Designing a minibinder against a bacterial recombinase domain

The target is a bacterial protein containing a resolvase/invertase-type recombinase catalytic domain. Its binding site combines an exposed loop with helices bearing hydrophobic and charged side chains.

Target sequence: MKYLSNRKACEILGVHPNTLRNWANTDQIEYIVTPSGQRKFNIESLIGKNKKVTGICYCRVSSPSQRKALLSQVELMQSRYPEHEIVKDIAGGLNFKRRGLRLILKKLLDGDKLELVITDKDRLATAGFEIIEYLVEQNGGKIVVRPK

The starting design is a three-helix minibinder of 73 residues: PPGKRYEELSPEEREEVRRRESERNARYLVELLKEAKREGSPAAGRAFKRAYRALLERDPRTEFARHLRRALQ

The predicted pose of the binder on its target:
């Protein structure tokens, strides 16, 4: 078990020291106190609580005129992944401000471990796919690309 | 709005659109991060910060990195 100094924990977690102190003061992160009175933090206690995998299939088309194609994506995903949650959008792929994608991004920001299934990368994002991929991977999840 | 669709743009025009939209999307993600922090999630933003560091190692000049850094001060 690795216990880190305040500075190192903040560096790895990417938070301000005041934030880490508030988490410690509200029992939201495990720490020990050394004989010298310094706090040492176990950041793994925050990471380990997100081990349950949530399955999501994401389906998207760019306009309402493509609704039939969206339904086809949904039917394919339900057939292949009957236990996955279906999330769908009718919106362009360049902007992350879509109702369905917002749900996924909020889950990722909450630390959820996702298995995210898409038919191709452009369905998830025409630009910026990589940052979503990094978010998924940093929570221990994966993106699964299943064409057709 | 009139103009070219993304698929009709030159490679150079597409790259500029991608850069602009990446900055807009970074700002949106910071908004979502701030919302999650106001809702009291202790996990809020940890994965995002690790993903941002991975991105920094590959492209340290991203506007997303700058907006995240500022939001977390």
């Amino acid at each position: 078990m690795k216990y880190l100094s305040n500075r190192k924990a903040c560096e790895i977690l990417g938070v301000h020291p005041n934030t880490l102190r508030n988490w410690a003061n509200t029992d939201q992160i495990e720490y020990i106190v050394t004989p010298s009175g310094q706090r040492k933090f176990n950041i793994e206690s925050l990471i380990g609580k997100n081990k349950k995998v949530t399955g999501i299939c994401y389906c998207r088309v760019s306009s309402p005129s493509q609704r039939k194609a969206l339904l086809s994506q949904v039917e394919l995903m339900q057939s292949r992944y009957p236990e996955h949650e279906i999330v769908k959008d009718i919106a362009g792929g360049l902007n992350f401000k879509r109702r369905g994608l917002r749900l996924i991004l909020k889950k990722l920001l909450d630390g959820d471990k996702l298995e995210l299934v898409i038919t191709d990368k452009d369905r998830l994002a025409t630009a910026g796919f990589e940052i979503i991929e990094y978010l998924v991977e940093q929570n221990g999840g994966k993106i699964v690309v299943r064409p057709k | 709005p009139p103009g070219k669709r993304y698929e009709e743009l030159s490679p150079e025009e597409r790259e500029e659109v991608r850069r602009r939209e990446s900055e807009r999307n970074a700002r949106y993600l910071v908004e979502l991060l701030k919302e999650a922090k106001r809702e009291g999630s202790p996990a809020a933003g940890r994965a995002f910060k690790r993903a941002y560091r991975a991105l920094l190692e590959r492209d340290p000049r991203t506007e997303f990195a700058r907006h995240l850094r500022r939001a977390l001060q």

The binder's first helix runs along the target's Leu94 to Phe96 loop and past its Arg102, Lys106 and Leu109, while the second meets target Tyr134, Leu135 and Gln138. All structures and binding outcomes here are computed, not measured. Mutations are made in the binder, always on the current lead, meaning the best design so far.

Does L55Y/L72E reduce the binder's predicted affinity for the target? Yes, it does. In the second helix, Leu55 rests against target Tyr134, and tyrosine adds a contact with target Ile131. However, the binder shifts, and its Leu32 loses touch with target Arg102. Position 72, in the third helix, makes no lasting contact either way. The bulkier ring may displace the binder, though the two mutations cannot be separated.

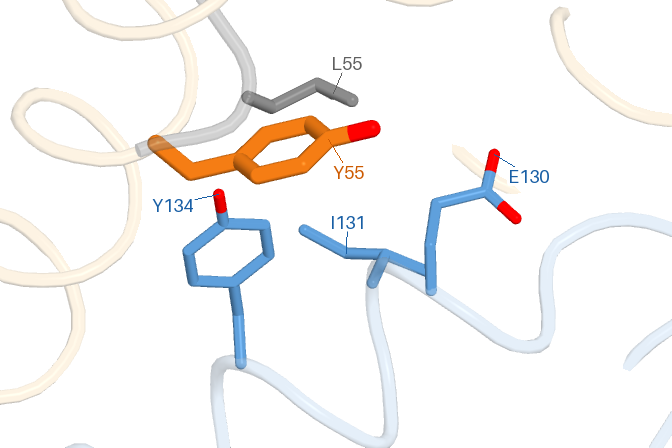
L55Y beside target Glu130, Ile131 and Tyr134, with the old side chain gray, the new one orange and target residues blue. These views use one predicted model apiece and draw its polar contacts as dashes; the discussion ignores those that don't recur across predictions.

How should L29F/R53L rank against the current lead in predicted binding? Far below it, with no reliable placement on the target. Leu29, in the first helix, nestles among target Phe96, Leu105 and Ile131, whereas Arg53 has no steady partner. Phenylalanine may be too large for that hydrophobic patch, but it is not tested alone.

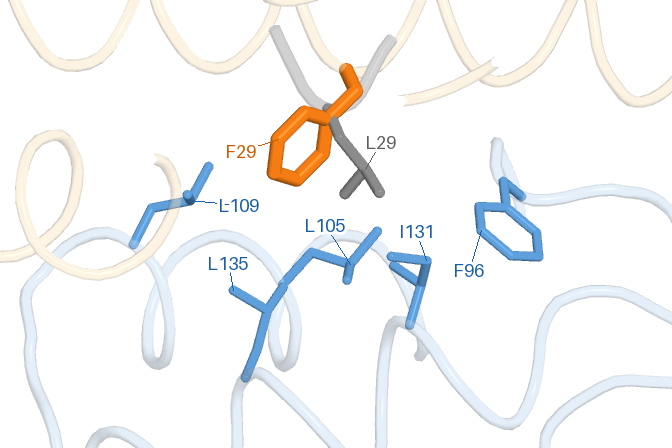
L29F near target Phe96, Leu105 and Ile131.

Does R24N/A51R reduce predicted binding? No, binding holds about level, and the lead is unchanged. Position 24 gives up only a faint contact with target Asn95. Ala51 lies against target Leu135, but arginine instead hydrogen bonds to the backbone of target Leu109. The binder shifts, and its Glu39 loses a salt bridge to target Lys106, so gains and losses may cancel.

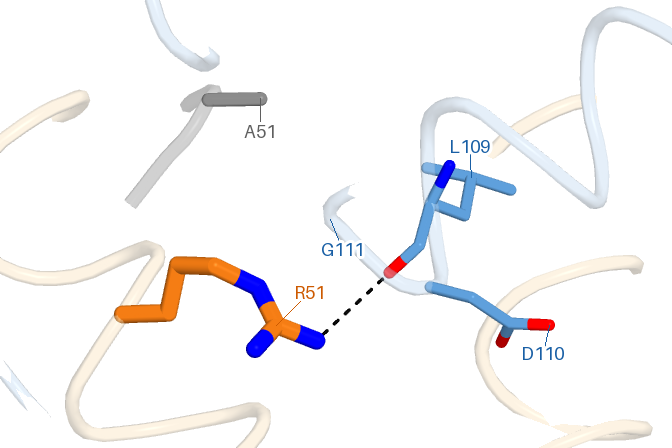
A51R near target Leu109 and Asp110, with the old binder laid onto the new pose.

After Y28R/L33T, is the binder predicted to bind more or less avidly? Much less avidly, with no dependable bound structure. In the first helix, Tyr28 lies against target Phe96 and Lys97 and hydrogen bonds to target Arg102, while Leu33 only grazes target Leu109. Trading the aromatic ring for a positive charge in these basic surroundings is a plausible cause, although threonine could also weaken the helix.

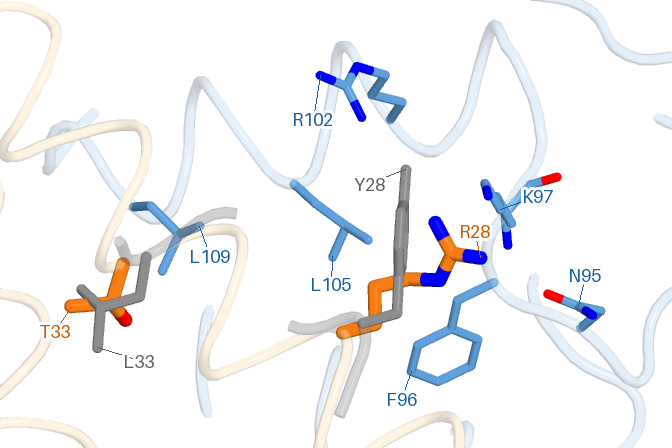
Y28R/L33T near target Phe96, Lys97, Arg102 and Leu109, with the variant laid onto the earlier pose.

Would the binder bind better or worse after R18Y/A44F? Far worse, the prediction suggests, and its position becomes uncertain. Arg18 hydrogen bonds to the backbone of target Thr126 and touches target Ala127. Ala44, early in the second helix, just brushes target Leu109. Losing the hydrogen bond or crowding a ring into alanine's place could each be responsible.

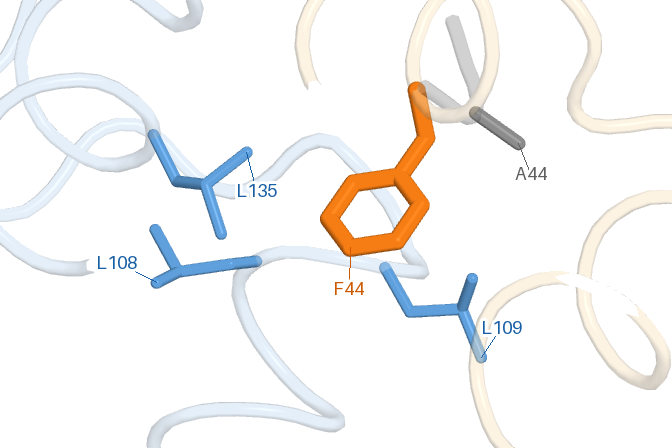
A44F near target Leu108, Leu109 and Leu135.

What is the expected effect of P42A/F48R on binding? Little or none, so the lead stays. The binder's loop residue Pro42 touches target Gln28, a contact alanine lacks. Phe48 leans on target Leu109, while arginine reaches target Asp110 and hydrogen bonds to its backbone. In the shifted complex, polar contact seems to make up for lost hydrophobic contact.

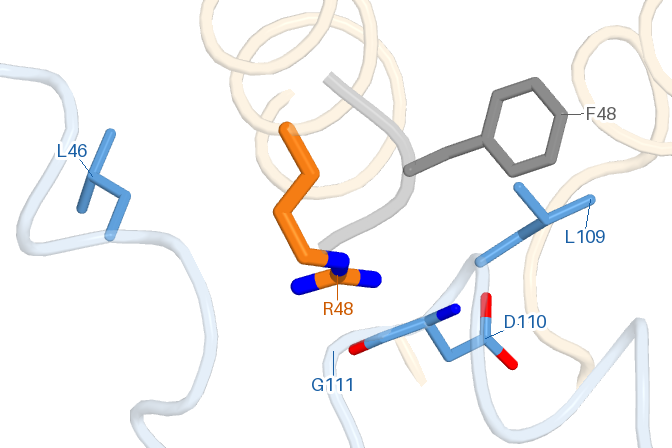
F48R near target Leu109 and Asp110, with the old binder laid onto the new pose.

Does R18F lower the predicted affinity? Yes, it lowers it. Phenylalanine keeps arginine's contact with target Ala127 but cannot hydrogen bond to the backbone of target Thr126. The binder's Tyr6 and Val17 also lose contact with target Thr126 and Leu94, respectively. In this design, the ring apparently fails to repay the loosening at that end of the interface.

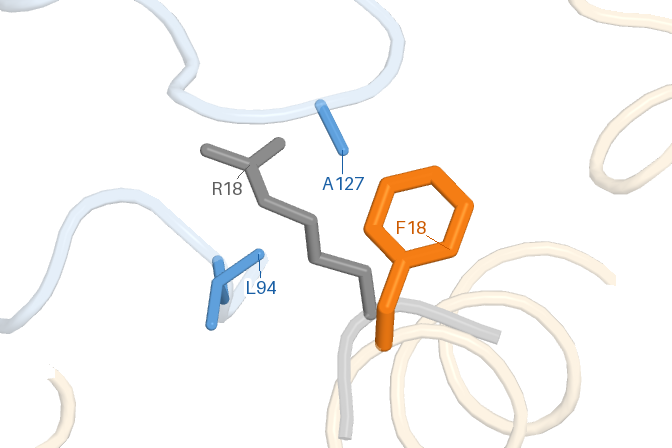
R18F near target Leu94 and Ala127, with the old binder laid onto the new pose.

Where should E35L rank against the current lead? Far below it in predicted binding, without a trustworthy pose. Glu35, in the first helix, forms salt bridges with target Arg102 and Lys106. Leucine can pair with neither, and this single mutation suggests that the basic patch needs an acidic partner here.

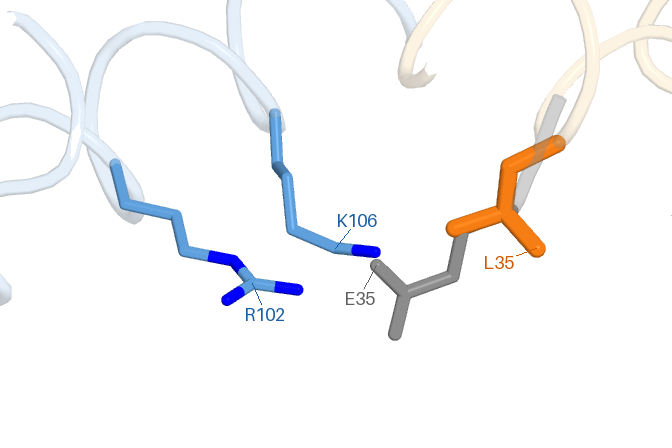
E35L facing target Arg102 and Lys106.

Does E39M weaken predicted binding? Yes, greatly, and no convincing complex emerges. Glu39, one helical turn further on, forms a salt bridge with target Lys106, which neutral methionine cannot do. That bridge also disappears in R24N/A51R without overall harm, so overall charge may matter more than the particular pairing.

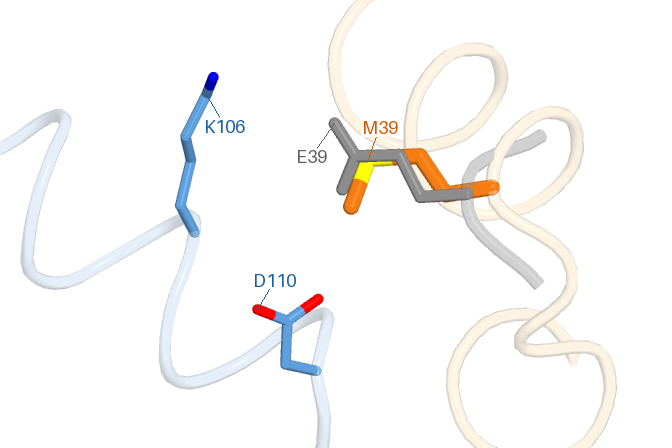
E39M near target Lys106 and Asp110.

After A36R, should the binder hold the target more or less avidly? Much more avidly, by prediction, and this design becomes the current lead. Ala36, in the first helix, scarcely reaches target Asp110. Arginine forms a salt bridge with it and lays its long side chain against target Lys106 and Leu109. The binder's Ala44 also gains a backbone-to-backbone hydrogen bond with target Leu109. These gains evidently outweigh the nearby like charge of Lys106 and the loss of its bridge to binder Glu39.

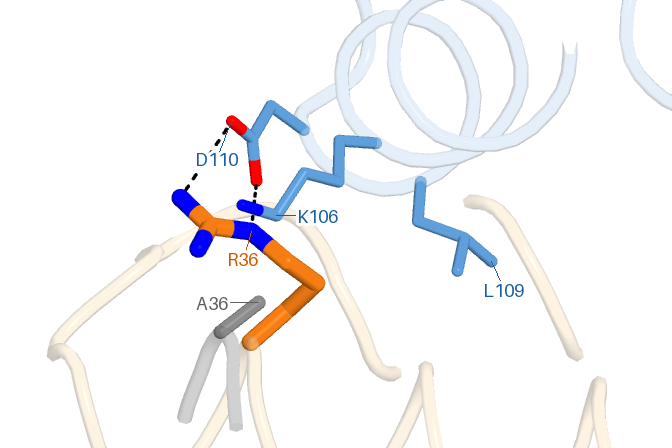
A36R beside target Lys106, Leu109 and Asp110.

Would binding be better or worse after E21K/A44V? Worse, according to the prediction. Position 21 touches target Leu94 as either glutamate or lysine. Valine at 44 loses alanine's backbone hydrogen bond with target Leu109 and makes only glancing contacts. A branched side chain may hinder the close approach of the backbones, though the charge reversal could contribute.

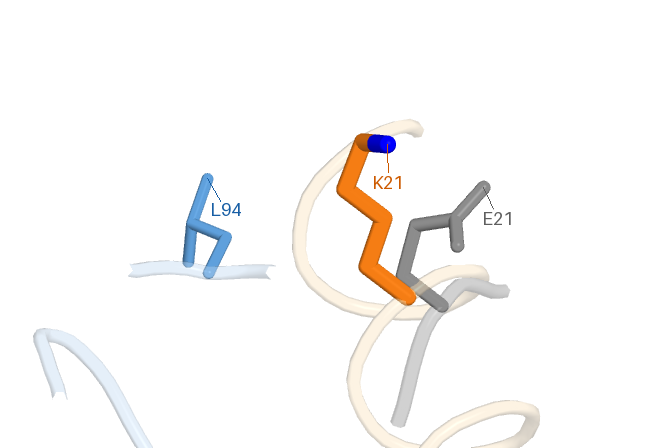
E21K beside target Leu94, with the old binder laid onto the new pose.

What effect is L33F expected to have? It is expected to diminish binding. Leucine and phenylalanine both just skim target Leu109, so the larger ring adds little. Elsewhere, binder Leu29 gains target Leu105 and binder Ala54 loses target Gln138. These small changes do not clearly explain the decline.

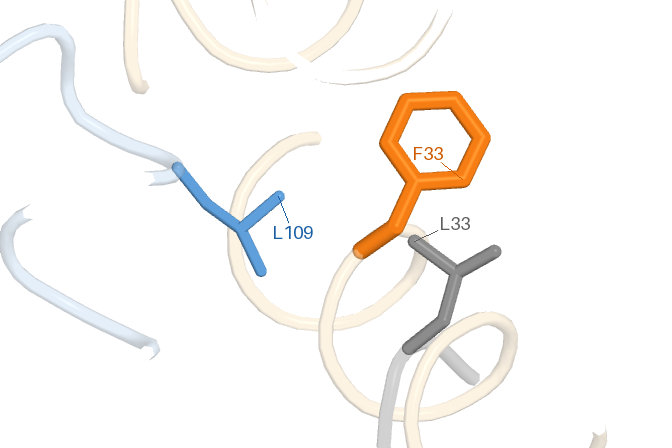
L33F near target Leu109.

Does R18F/R24E reduce the predicted affinity? No, it raises it, and both mutations join A36R in the current lead. Phe18 trades arginine's hydrogen bond to target Thr126 for contact with target Ala127. Glu24 loses arginine's slight touch on target Asn95 and has no steady partner. The binder's Asn25 gains a hydrogen bond to the backbone of target Ala127, and its Thr62 gains one to target Glu130. Since R18F alone fares worse on the starting design, the benefit may depend on Arg36, or on Glu24 suiting the basic surface nearby.

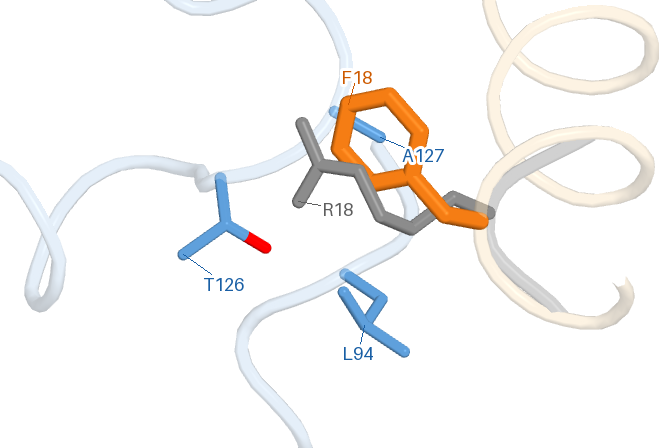
R18F near target Leu94, Thr126 and Ala127.

How should L32I/R58L rank against the current lead? Far below it in predicted binding. Leu32 sits against target Leu105, Lys106 and Leu109, and isoleucine keeps these while adding target Arg102. In the second helix, Arg58 lies along target Tyr134 and forms a salt bridge with target Glu137; leucine retains only the tyrosine contact. The binder shifts, and its Asn25 loses the bond to target Ala127. Either the missing charge or the altered branching could be at fault.

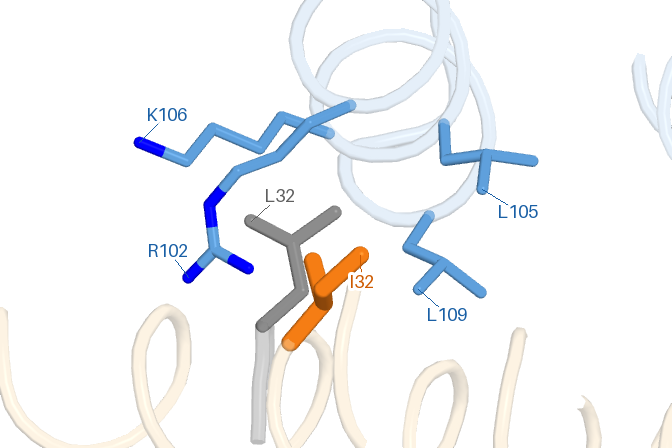
L32I among target Arg102, Leu105, Lys106 and Leu109, with the old binder laid onto the new pose.

Does R36Y/A51L reduce predicted binding? Yes, sharply. Tyrosine still touches target Leu109 and Asp110 but cannot form arginine's salt bridge, and the neighboring hydrogen bonds from binder Ser41 and Ala44 vanish. At 51, leucine keeps alanine's contact with target Tyr134 and swaps target Leu135 for Ile131. The damage around position 36 fits the earlier gain from arginine, although Leu51 may share the blame.

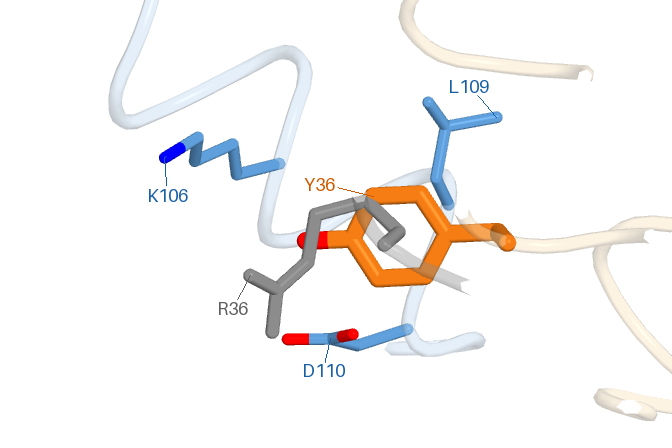
R36Y beside target Lys106, Leu109 and Asp110.

After A51D/F64L, does the binder bind more or less avidly? Much less avidly, in the modelled complex. Ala51 fits against target Tyr134 and Leu135, whereas aspartate hardly meets the tyrosine. In the third helix, Phe64 touches target Phe96, Gly128 and Ile131, and leucine loses Gly128. The binder also shifts. A charge facing a hydrophobic surface and a smaller side chain at 64 could both be costly.

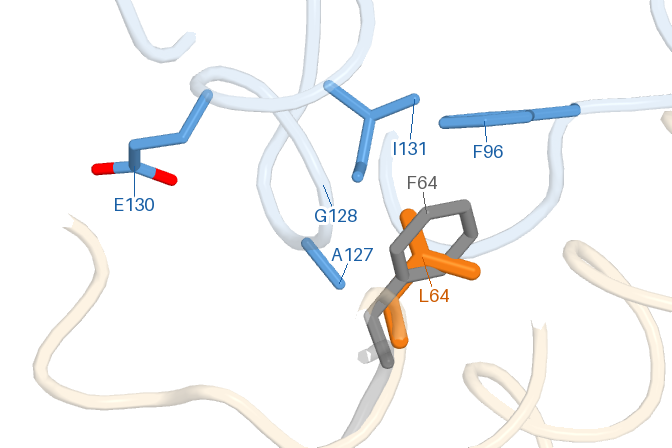
F64L near target Phe96, Gly128 and Ile131.

Would the binder do better or worse after R50L? Worse, in predicted binding. From the second helix, Arg50 touches target Asp27 and Gln138 and hydrogen bonds to target Asn139 and the Gln138 backbone. Leucine keeps only the contact with Gln138, and binder Arg46 loses its salt bridge to target Glu30. This polar edge seems to favor a long hydrogen bond donor.

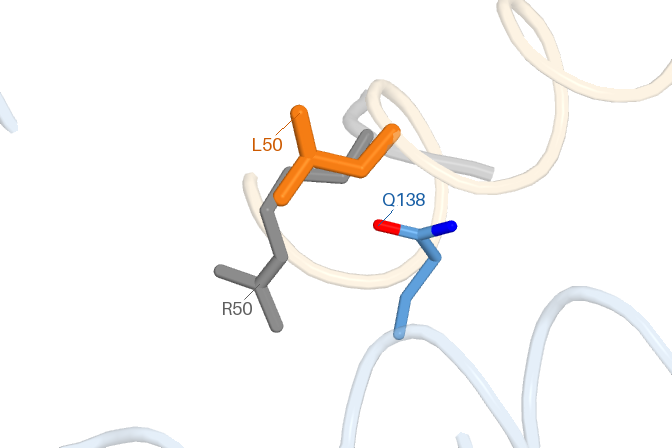
R50L beside target Gln138, with the old binder laid onto the new pose.

What is the expected effect of R50Y on binding? A large decrease. Tyrosine replaces arginine's hydrogen bonds with others to target Ile12 and Tyr134, while still touching target Gln138. The binder shifts, and its Glu35 loses both salt bridges to target Arg102 and Lys106. Accommodating the rigid ring apparently costs valuable contacts elsewhere.

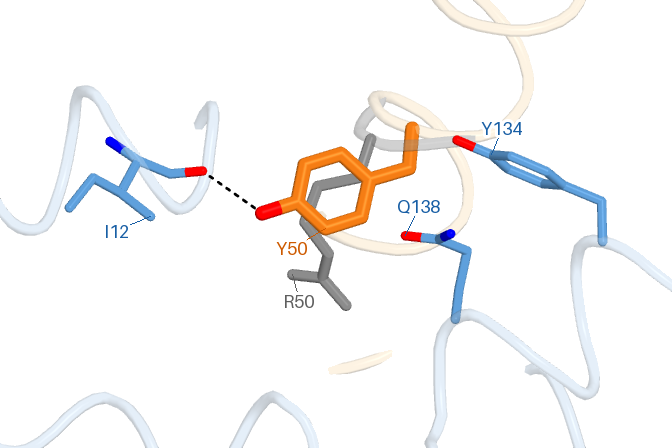
R50Y near target Ile12, Tyr134 and Gln138, with the old binder laid onto the new pose.

The best design overall carries R18F/R24E/A36R. It is predicted to bind far better than the starting design, with a confidently modelled interface.

Final sequence: PPGKRYEELSPEEREEVFRRESEENARYLVELLKERKREGSPAAGRAFKRAYRALLERDPRTEFARHLRRALQ

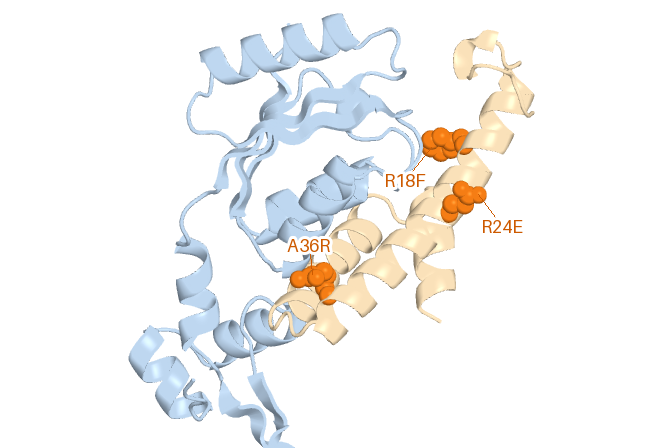
The final complex, with the target pale blue, the binder pale orange and the side chains that differ from the start as orange spheres.

The predictions favor a binder with a closely fitted hydrophobic center and matched charges around it. The clearest preferences are glutamate at 35 facing target Arg102 and Lys106, arginine at 36 reaching target Asp110, and arginine at 50 donating hydrogen bonds to target Gln138 and Asn139. Glu39 matters in the starting design, and Asn25 ties the final binder to the target backbone at Leu94, Phe96 and Ala127.

Evidence from paired mutations is less certain, but it supports keeping binder Tyr28 and Phe64 against target Phe96, leucines at 29, 32 and 55 on the hydrophobic faces of the target's helices, a small residue at 44, and Arg58 opposite target Glu137. Phe18 is favored only in the company of Glu24 and Arg36. The changes to avoid are hydrophobic replacements for the charges at 35, 39 and 50, aspartate at 51, and larger rings at 29, 33, 44 or 55.